Student: The target is the archaeal large ribosomal subunit protein eL20.

Target sequence: MKAFRASGTFRSGKRDQPFSVDIVATNQEDALERVMSNFGSKHRVRRRFVLVDEISEIDPSESSSPSVVAHFGKSTNIVNKPNNSEEE

Starting binder: SPFEPEEEALAELRELIEFYIEHGQTNEFSANVLAFQLRAEGYTAEMVARIASKFPEEHDEFIARVIERLAQ

Computed backbone of the complex, before any changes:
């Protein structure tokens, strides 16, 4: 599993809005599918028009998204790095 | 009451394609994204082909790419 950042524009009802989302996926095509599913409606009461301008892999540590943080955690690599050896 | 579900679906399809065109999102990446969305919503290559003539000819390559991806 990797972390991806997708950004673009969607239309919900009467105006276009920018979006940027971080999502956990196996590859770029899987990430695109997950992004599009998030814009879908169970009942399809309203159309959703989605334009994805960019989608790229990111370092999970750069994301504060709850799903990315929950999946990757930050405990094993950075738990013991609280130092201030550069204090002067 | 509309008892022409196919006609309503084709109108919705046209609006989505026009949305991409109006925002200048007509390159190969955008065609792949649009085809992915259309497949997920149950649209077919045949439906896109039926309305292809409604778009300016300068977008023929974009429309053809969408059709190709849907047919895969």
């Amino acid at each position: 599993m990797k972390a991806f950042r997708a950004s673009g524009t969607f239309r919900s009802g009467k105006r276009d809005q920018p979006f940027s989302v971080d999502i956990v996926a196996t590859n770029q095509e899987d990430a695109l599918e997950r992004v599009m599913s998030n814009f879908g409606s169970k009942h399809r009461v309203r159309r959703r028009f989605v334009l994805v301008d960019e989608i790229s892999e990111i370092d999970p540590s750069e994301s504060s998204s709850p799903s990315v943080v929950a999946h990757f955690g930050k405990s094993t690599n950075i738990v013991n790095k609280p130092n201030n050896s550069e204090e002067e | 009451s509309p008892f022409e579900p196919e006609e309503e679906a084709l109108a919705e399809l046209r609006e989505l394609i026009e949305f991409y065109i109006e925002h200048g999102q007509t390159n190969e990446f955008s065609a792949n994204v649009l085809a992915f969305q259309l497949r997920a919503e149950g649209y077919t290559a045949e439906m896109v082909a039926r309305i292809a003539s409604k778009f300016p000819e300068e977008h023929d390559e974009f429309i053809a790419r969408v059709i190709e991806r849907l047919a895969q």

Tutor: All structures and effects of substitutions here are computed predictions, not measurements.

Student: How does L16R in the binder affect the thermodynamic favourability of binding?

Tutor: It is predicted to be essentially unaffected. With either leucine or arginine at this helix 1 position, the binder has no reliable placement on the target, so we keep the starting design.

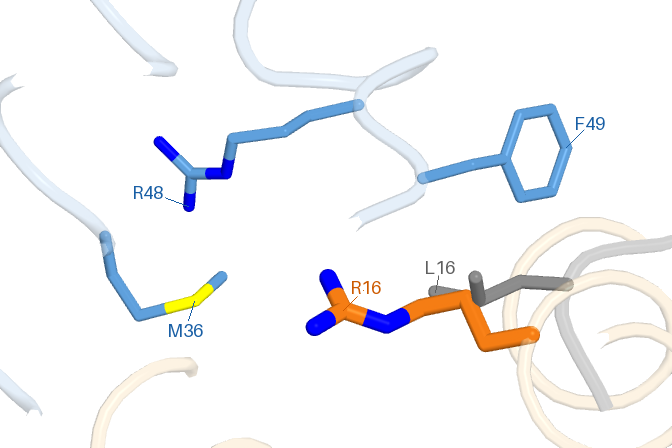
L16R near target M36, R48 and F49, with the old side chain gray, the new one orange and target residues blue. Only one of the repeated predictions is pictured each time, with dashes for its possible hydrogen bonds; the description keeps to bonds found in a majority of the models.

Student: Is E12I/F36L tolerated without loss of affinity?

Tutor: Yes, and predicted affinity even improves. A defined pose appears: I12 in helix 1 rests against target R47 and F49, while L36 in helix 2 meets target E29, L32 and E33. Both plausibly supply nonpolar packing, though neither can be credited alone. Both carry forward.

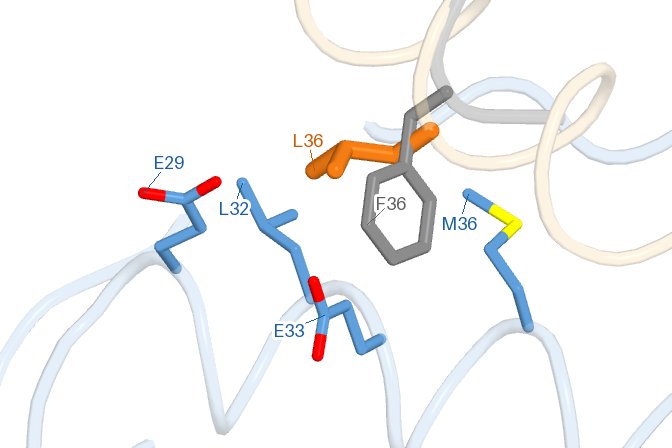
F36L with target E29, L32, E33 and M36.

Student: What is your best estimate: does A40M strengthen, weaken or preserve binding?

Tutor: It strengthens it, by this estimate. Alanine in helix 2 makes no lasting contact, whereas methionine reaches target E33 and M36, probably adding buried surface. M40 joins the best design so far.

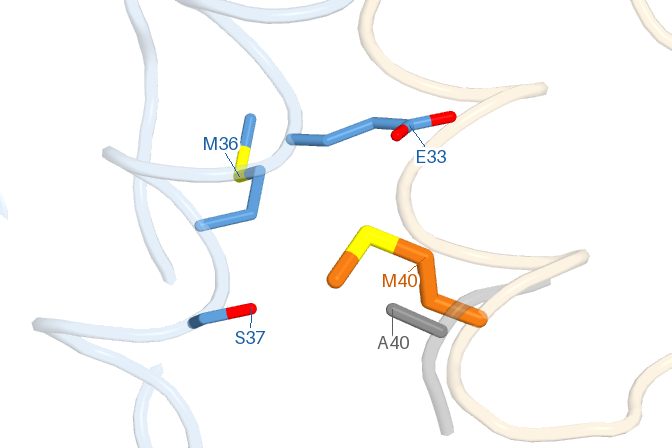
A40M with target E33, M36 and S37.

Student: Is the Q25M variant worth pursuing?

Tutor: Not for binding, which is predicted to stay about the same. This loop glutamine touches target L51 and hydrogen-bonds to target D53. Methionine touches both without that bond, and binder Y20 loses its bond to the target's V50 backbone. Added packing may offset these losses. Q25 stays.

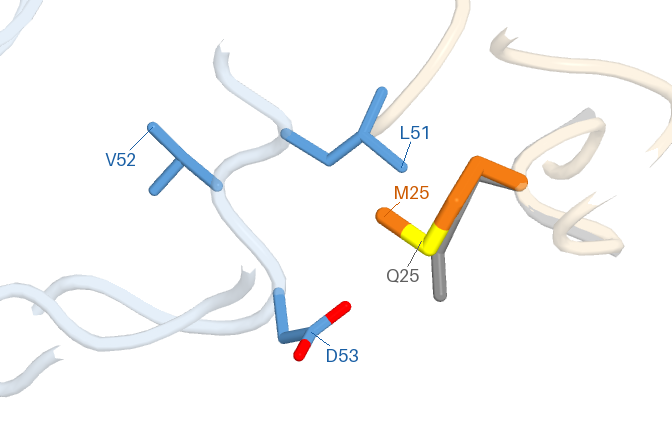
Q25M with target L51, V52 and D53.

Student: What does F29P do to the favourability of binding?

Tutor: It falls sharply in the prediction. F29 lies against target I55, and with proline the binder has no dependable pose. Proline removes the aromatic ring and the backbone NH, so it may cost packing and distort helix 2. We keep F29.

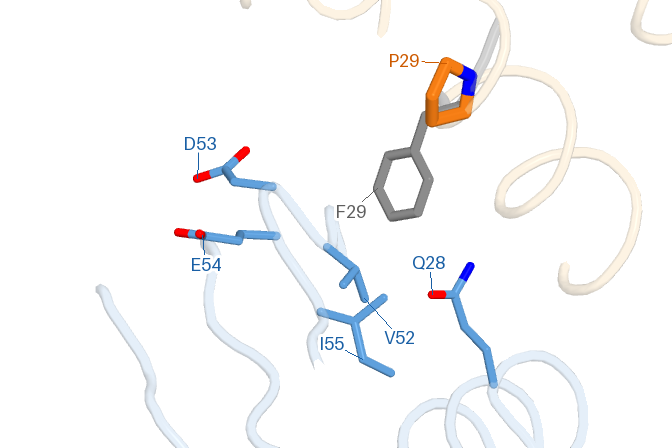
F29P, overlaid on the earlier pose, with target Q28, V52, D53, E54 and I55.

Student: Can the binder take E15D/L16H without losing affinity?

Tutor: Yes, and modelled affinity rises. In helix 1, D15 preserves the salt bridge to target R47, and both positions still touch target F49. The gains lie elsewhere: binder I12 reaches target V45, while binder Y20 leans on target V50 and binder Q37 hydrogen-bonds to its backbone. The pair may let the helices settle more snugly, and both are kept.

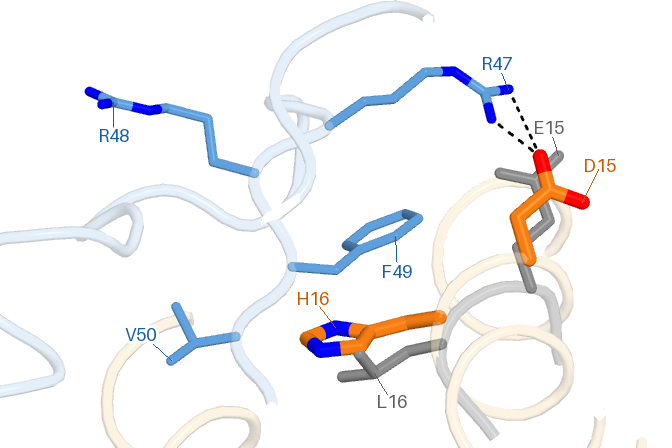
E15D/L16H with target R47, R48, F49 and V50.

Student: On this background, would you expect F29P to strengthen, weaken or preserve binding?

Tutor: Weaken it, by this estimate. Phenylalanine's packing against target V52 and I55 disappears, and proline supplies no replacement. The binder shifts, its I12 leaving target V45, R47 and F49 for R48, which also pairs with binder D15. F29 stays.

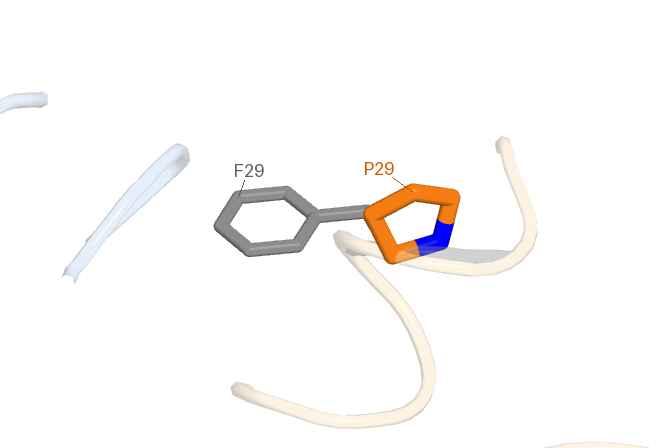
F29P, with the old binder overlaid on the new pose.

Student: Is E4K/E22L worth pursuing for binding?

Tutor: No, it is predicted to bind far worse. Loop residue E4 touches target V45, and E22 in helix 1 forms a salt bridge with target R11. Neither replacement holds a contact. Removing two acids and adding a lysine probably suits this arginine-rich surface poorly, so both glutamates stay.

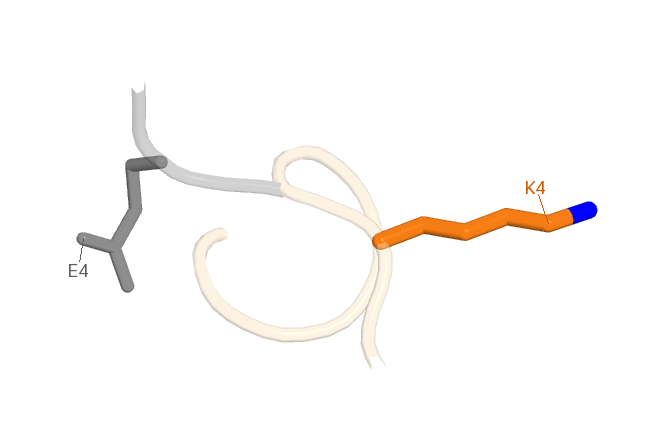
E4K, with the old binder overlaid on the new pose.

Student: How does H23K affect the favourability of binding?

Tutor: It is computed to change little. Like histidine, lysine at this helix 1 position touches target L51. It adds a salt bridge to target D16 but sits near target R11, so attraction and repulsion may cancel. We keep H23.

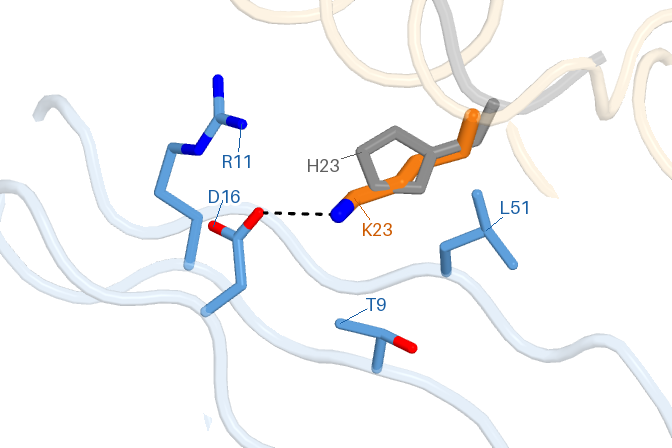
H23K with target T9, R11, D16 and L51.

Student: Is E4A/H16R tolerated without loss of affinity?

Tutor: No, much of the predicted affinity is lost. A4 gives up target V45, and R16 trades target F49 for R47 and R48, bonding to the R47 backbone. The pose moves, taking binder I12 off target V45, R47 and F49. Arginine may be too long here, but the two effects are not separated. Neither substitution is kept.

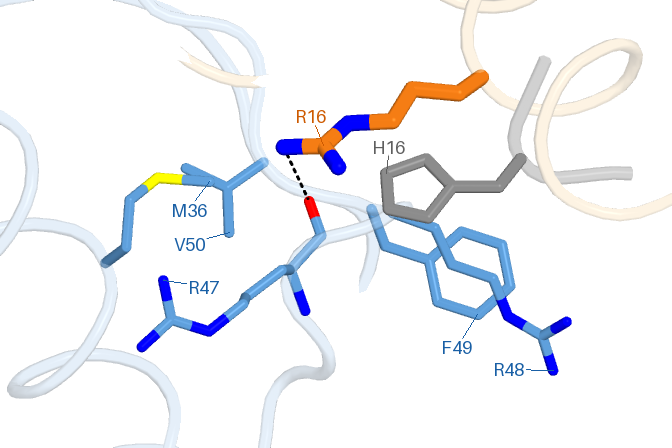
H16R with target M36, R47, R48, F49 and V50.

Student: Would you estimate that S30A strengthens, weakens or preserves binding?

Tutor: It preserves it, by this estimate. Neither side chain at this helix 2 position consistently touches the target, which may explain the indifference. S30 stays.

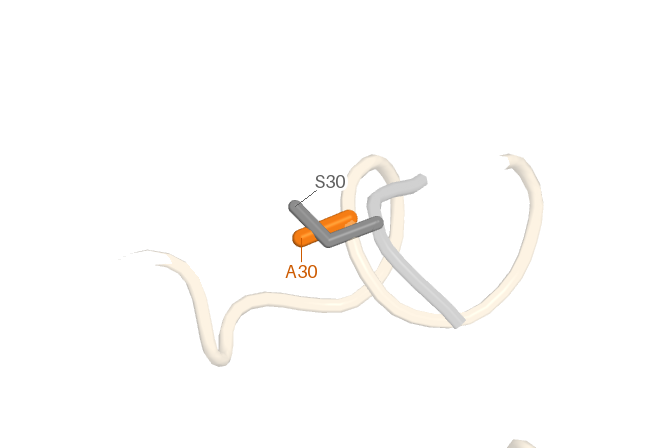
S30A in the binder.

Student: Does Y20I/G42W merit pursuing?

Tutor: No, its modelled binding is much worse. In helix 1, isoleucine retains target L51 but loses tyrosine's packing and backbone hydrogen bond at target V50. In the loop, tryptophan loses glycine's backbone bond to target R44, and the binder repositions. Either loss could contribute, and the best design so far stands.

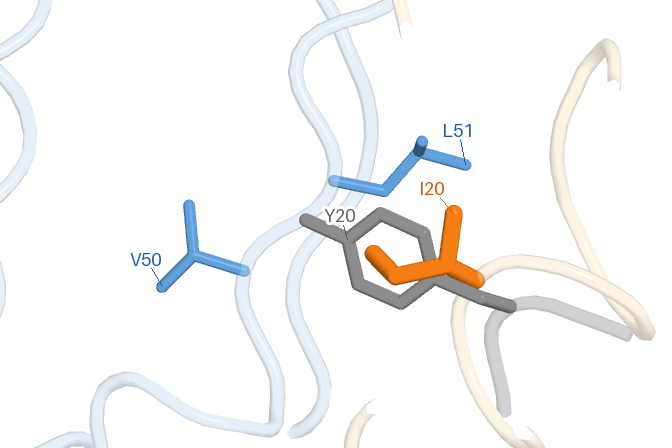
Y20I with target V50 and L51.

Student: How does the favourability of binding respond to I12H/M40Y?

Tutor: It drops steeply in the prediction. H12 keeps target F49 but exchanges V45 and R47 for R44, whose backbone now bonds to it and no longer to binder Y43. Y40 leaves target E33 and M36 for K42. The rings may fit poorly where aliphatic chains sit, and neither is kept.

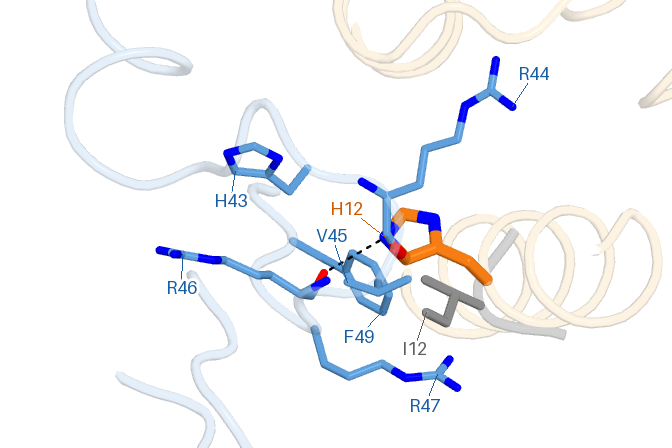
I12H with target R44, V45, R47 and F49.

Student: Is H16R/Y43F tolerated?

Tutor: No, predicted affinity falls a long way. R16 again leaves target F49, bonding to the backbone of target R47 and R48. Loop residue F43, lacking the hydroxyl, loses tyrosine's hydrogen bond and packing with target R44. Binder D15 also loses its salt bridge to target R47, suggesting that helix 1 is disturbed. Both substitutions are dropped.

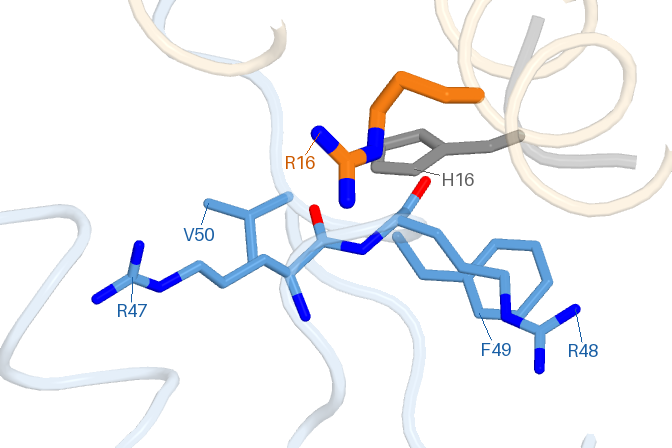
H16R with target R47, R48, F49 and V50.

Student: What is your estimate for M40E/Y43A: stronger, weaker or unchanged binding?

Tutor: Stronger, by this estimate, though the local contacts don't explain it. E40 gives up methionine's packing and sits near the like charges of target E29 and E33, while A43 loses target R44. The binder shifts, its I12 moving onto target R48 and its D15 forming a salt bridge there. Similar contacts accompany the weaker F29P variant, so they alone cannot account for the gain. Both substitutions carry forward.

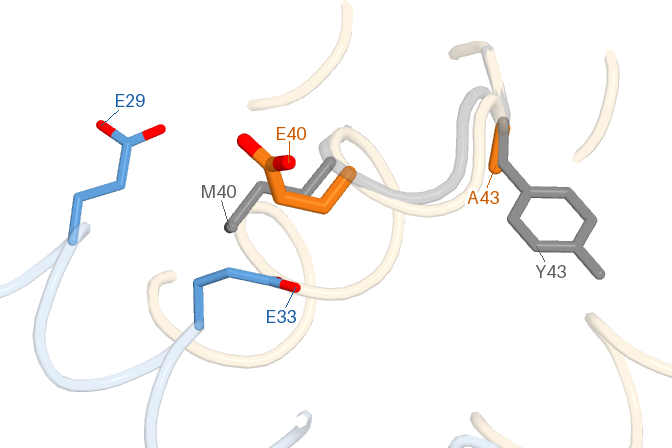
M40E/Y43A with target E29 and E33, the old binder overlaid on the new pose.

Student: Is H16R/H23K worth pursuing for binding?

Tutor: No, it is expected to bind far worse. H16 now hydrogen-bonds to the backbone of target R47 and V50, and H23 to target D16. With both replaced, no reliable pose remains. Long, positive side chains may be unable to reproduce those bonds, so the histidines stay.

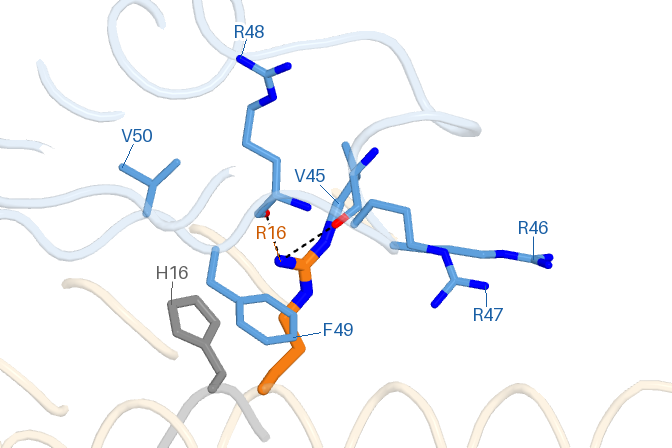
H16R with target R47, R48, F49 and V50.

Student: How is the favourability of binding affected by Q25M/F29P?

Tutor: It is predicted to go down greatly. Q25 lies against target L51 and D53, and F29 against target D53, E54 and I55, whereas the variant cannot be placed with confidence. The single substitutions point to proline as the likelier cause, although on earlier backgrounds. Neither is kept.

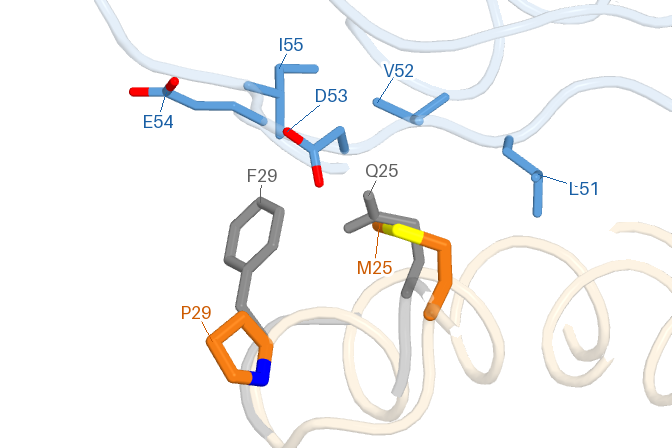
Q25M/F29P with target L51, V52, D53, E54 and I55.

Student: Which design comes out best overall?

Tutor: The one carrying E12I/E15D/L16H/F36L/A40E/Y43A. It has a confidently modelled interface and is predicted to bind far better than the start.

Final binder: SPFEPEEEALAILRDHIEFYIEHGQTNEFSANVLALQLREEGATAEMVARIASKFPEEHDEFIARVIERLAQ

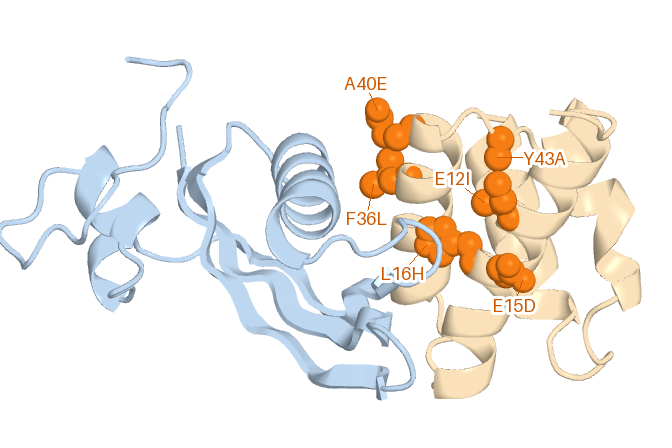
The final complex, with the target pale blue, the binder pale orange and side chains that differ from the start as orange spheres.

Student: So what does this target want from a binder?

Tutor: The predictions favour two helices covering the target's stretch from R47 to I55. In helix 1, they favour aliphatic I12 and acidic D15 against target R48, with H16 and Y20 hydrogen-bonding to the target backbone. Aromatic F19, never varied, spans the target strands around F10 and L51. Acidic E22 pairs with target R11, and polar H23 with target D16.

In helix 2, they favour aromatic F29 beside target I55, nonpolar V33 and L36 against target L32, and Q37 bonding to the target's V50 backbone. Position 40 is less clear: methionine improves on alanine, and glutamate is supported only together with Y43A.

They disfavour proline at binder position 29 and, on evidence from paired substitutions only, arginine at 16, rings at 12 and 40, and giving up the E4/E22 or Y20/G42 pairs.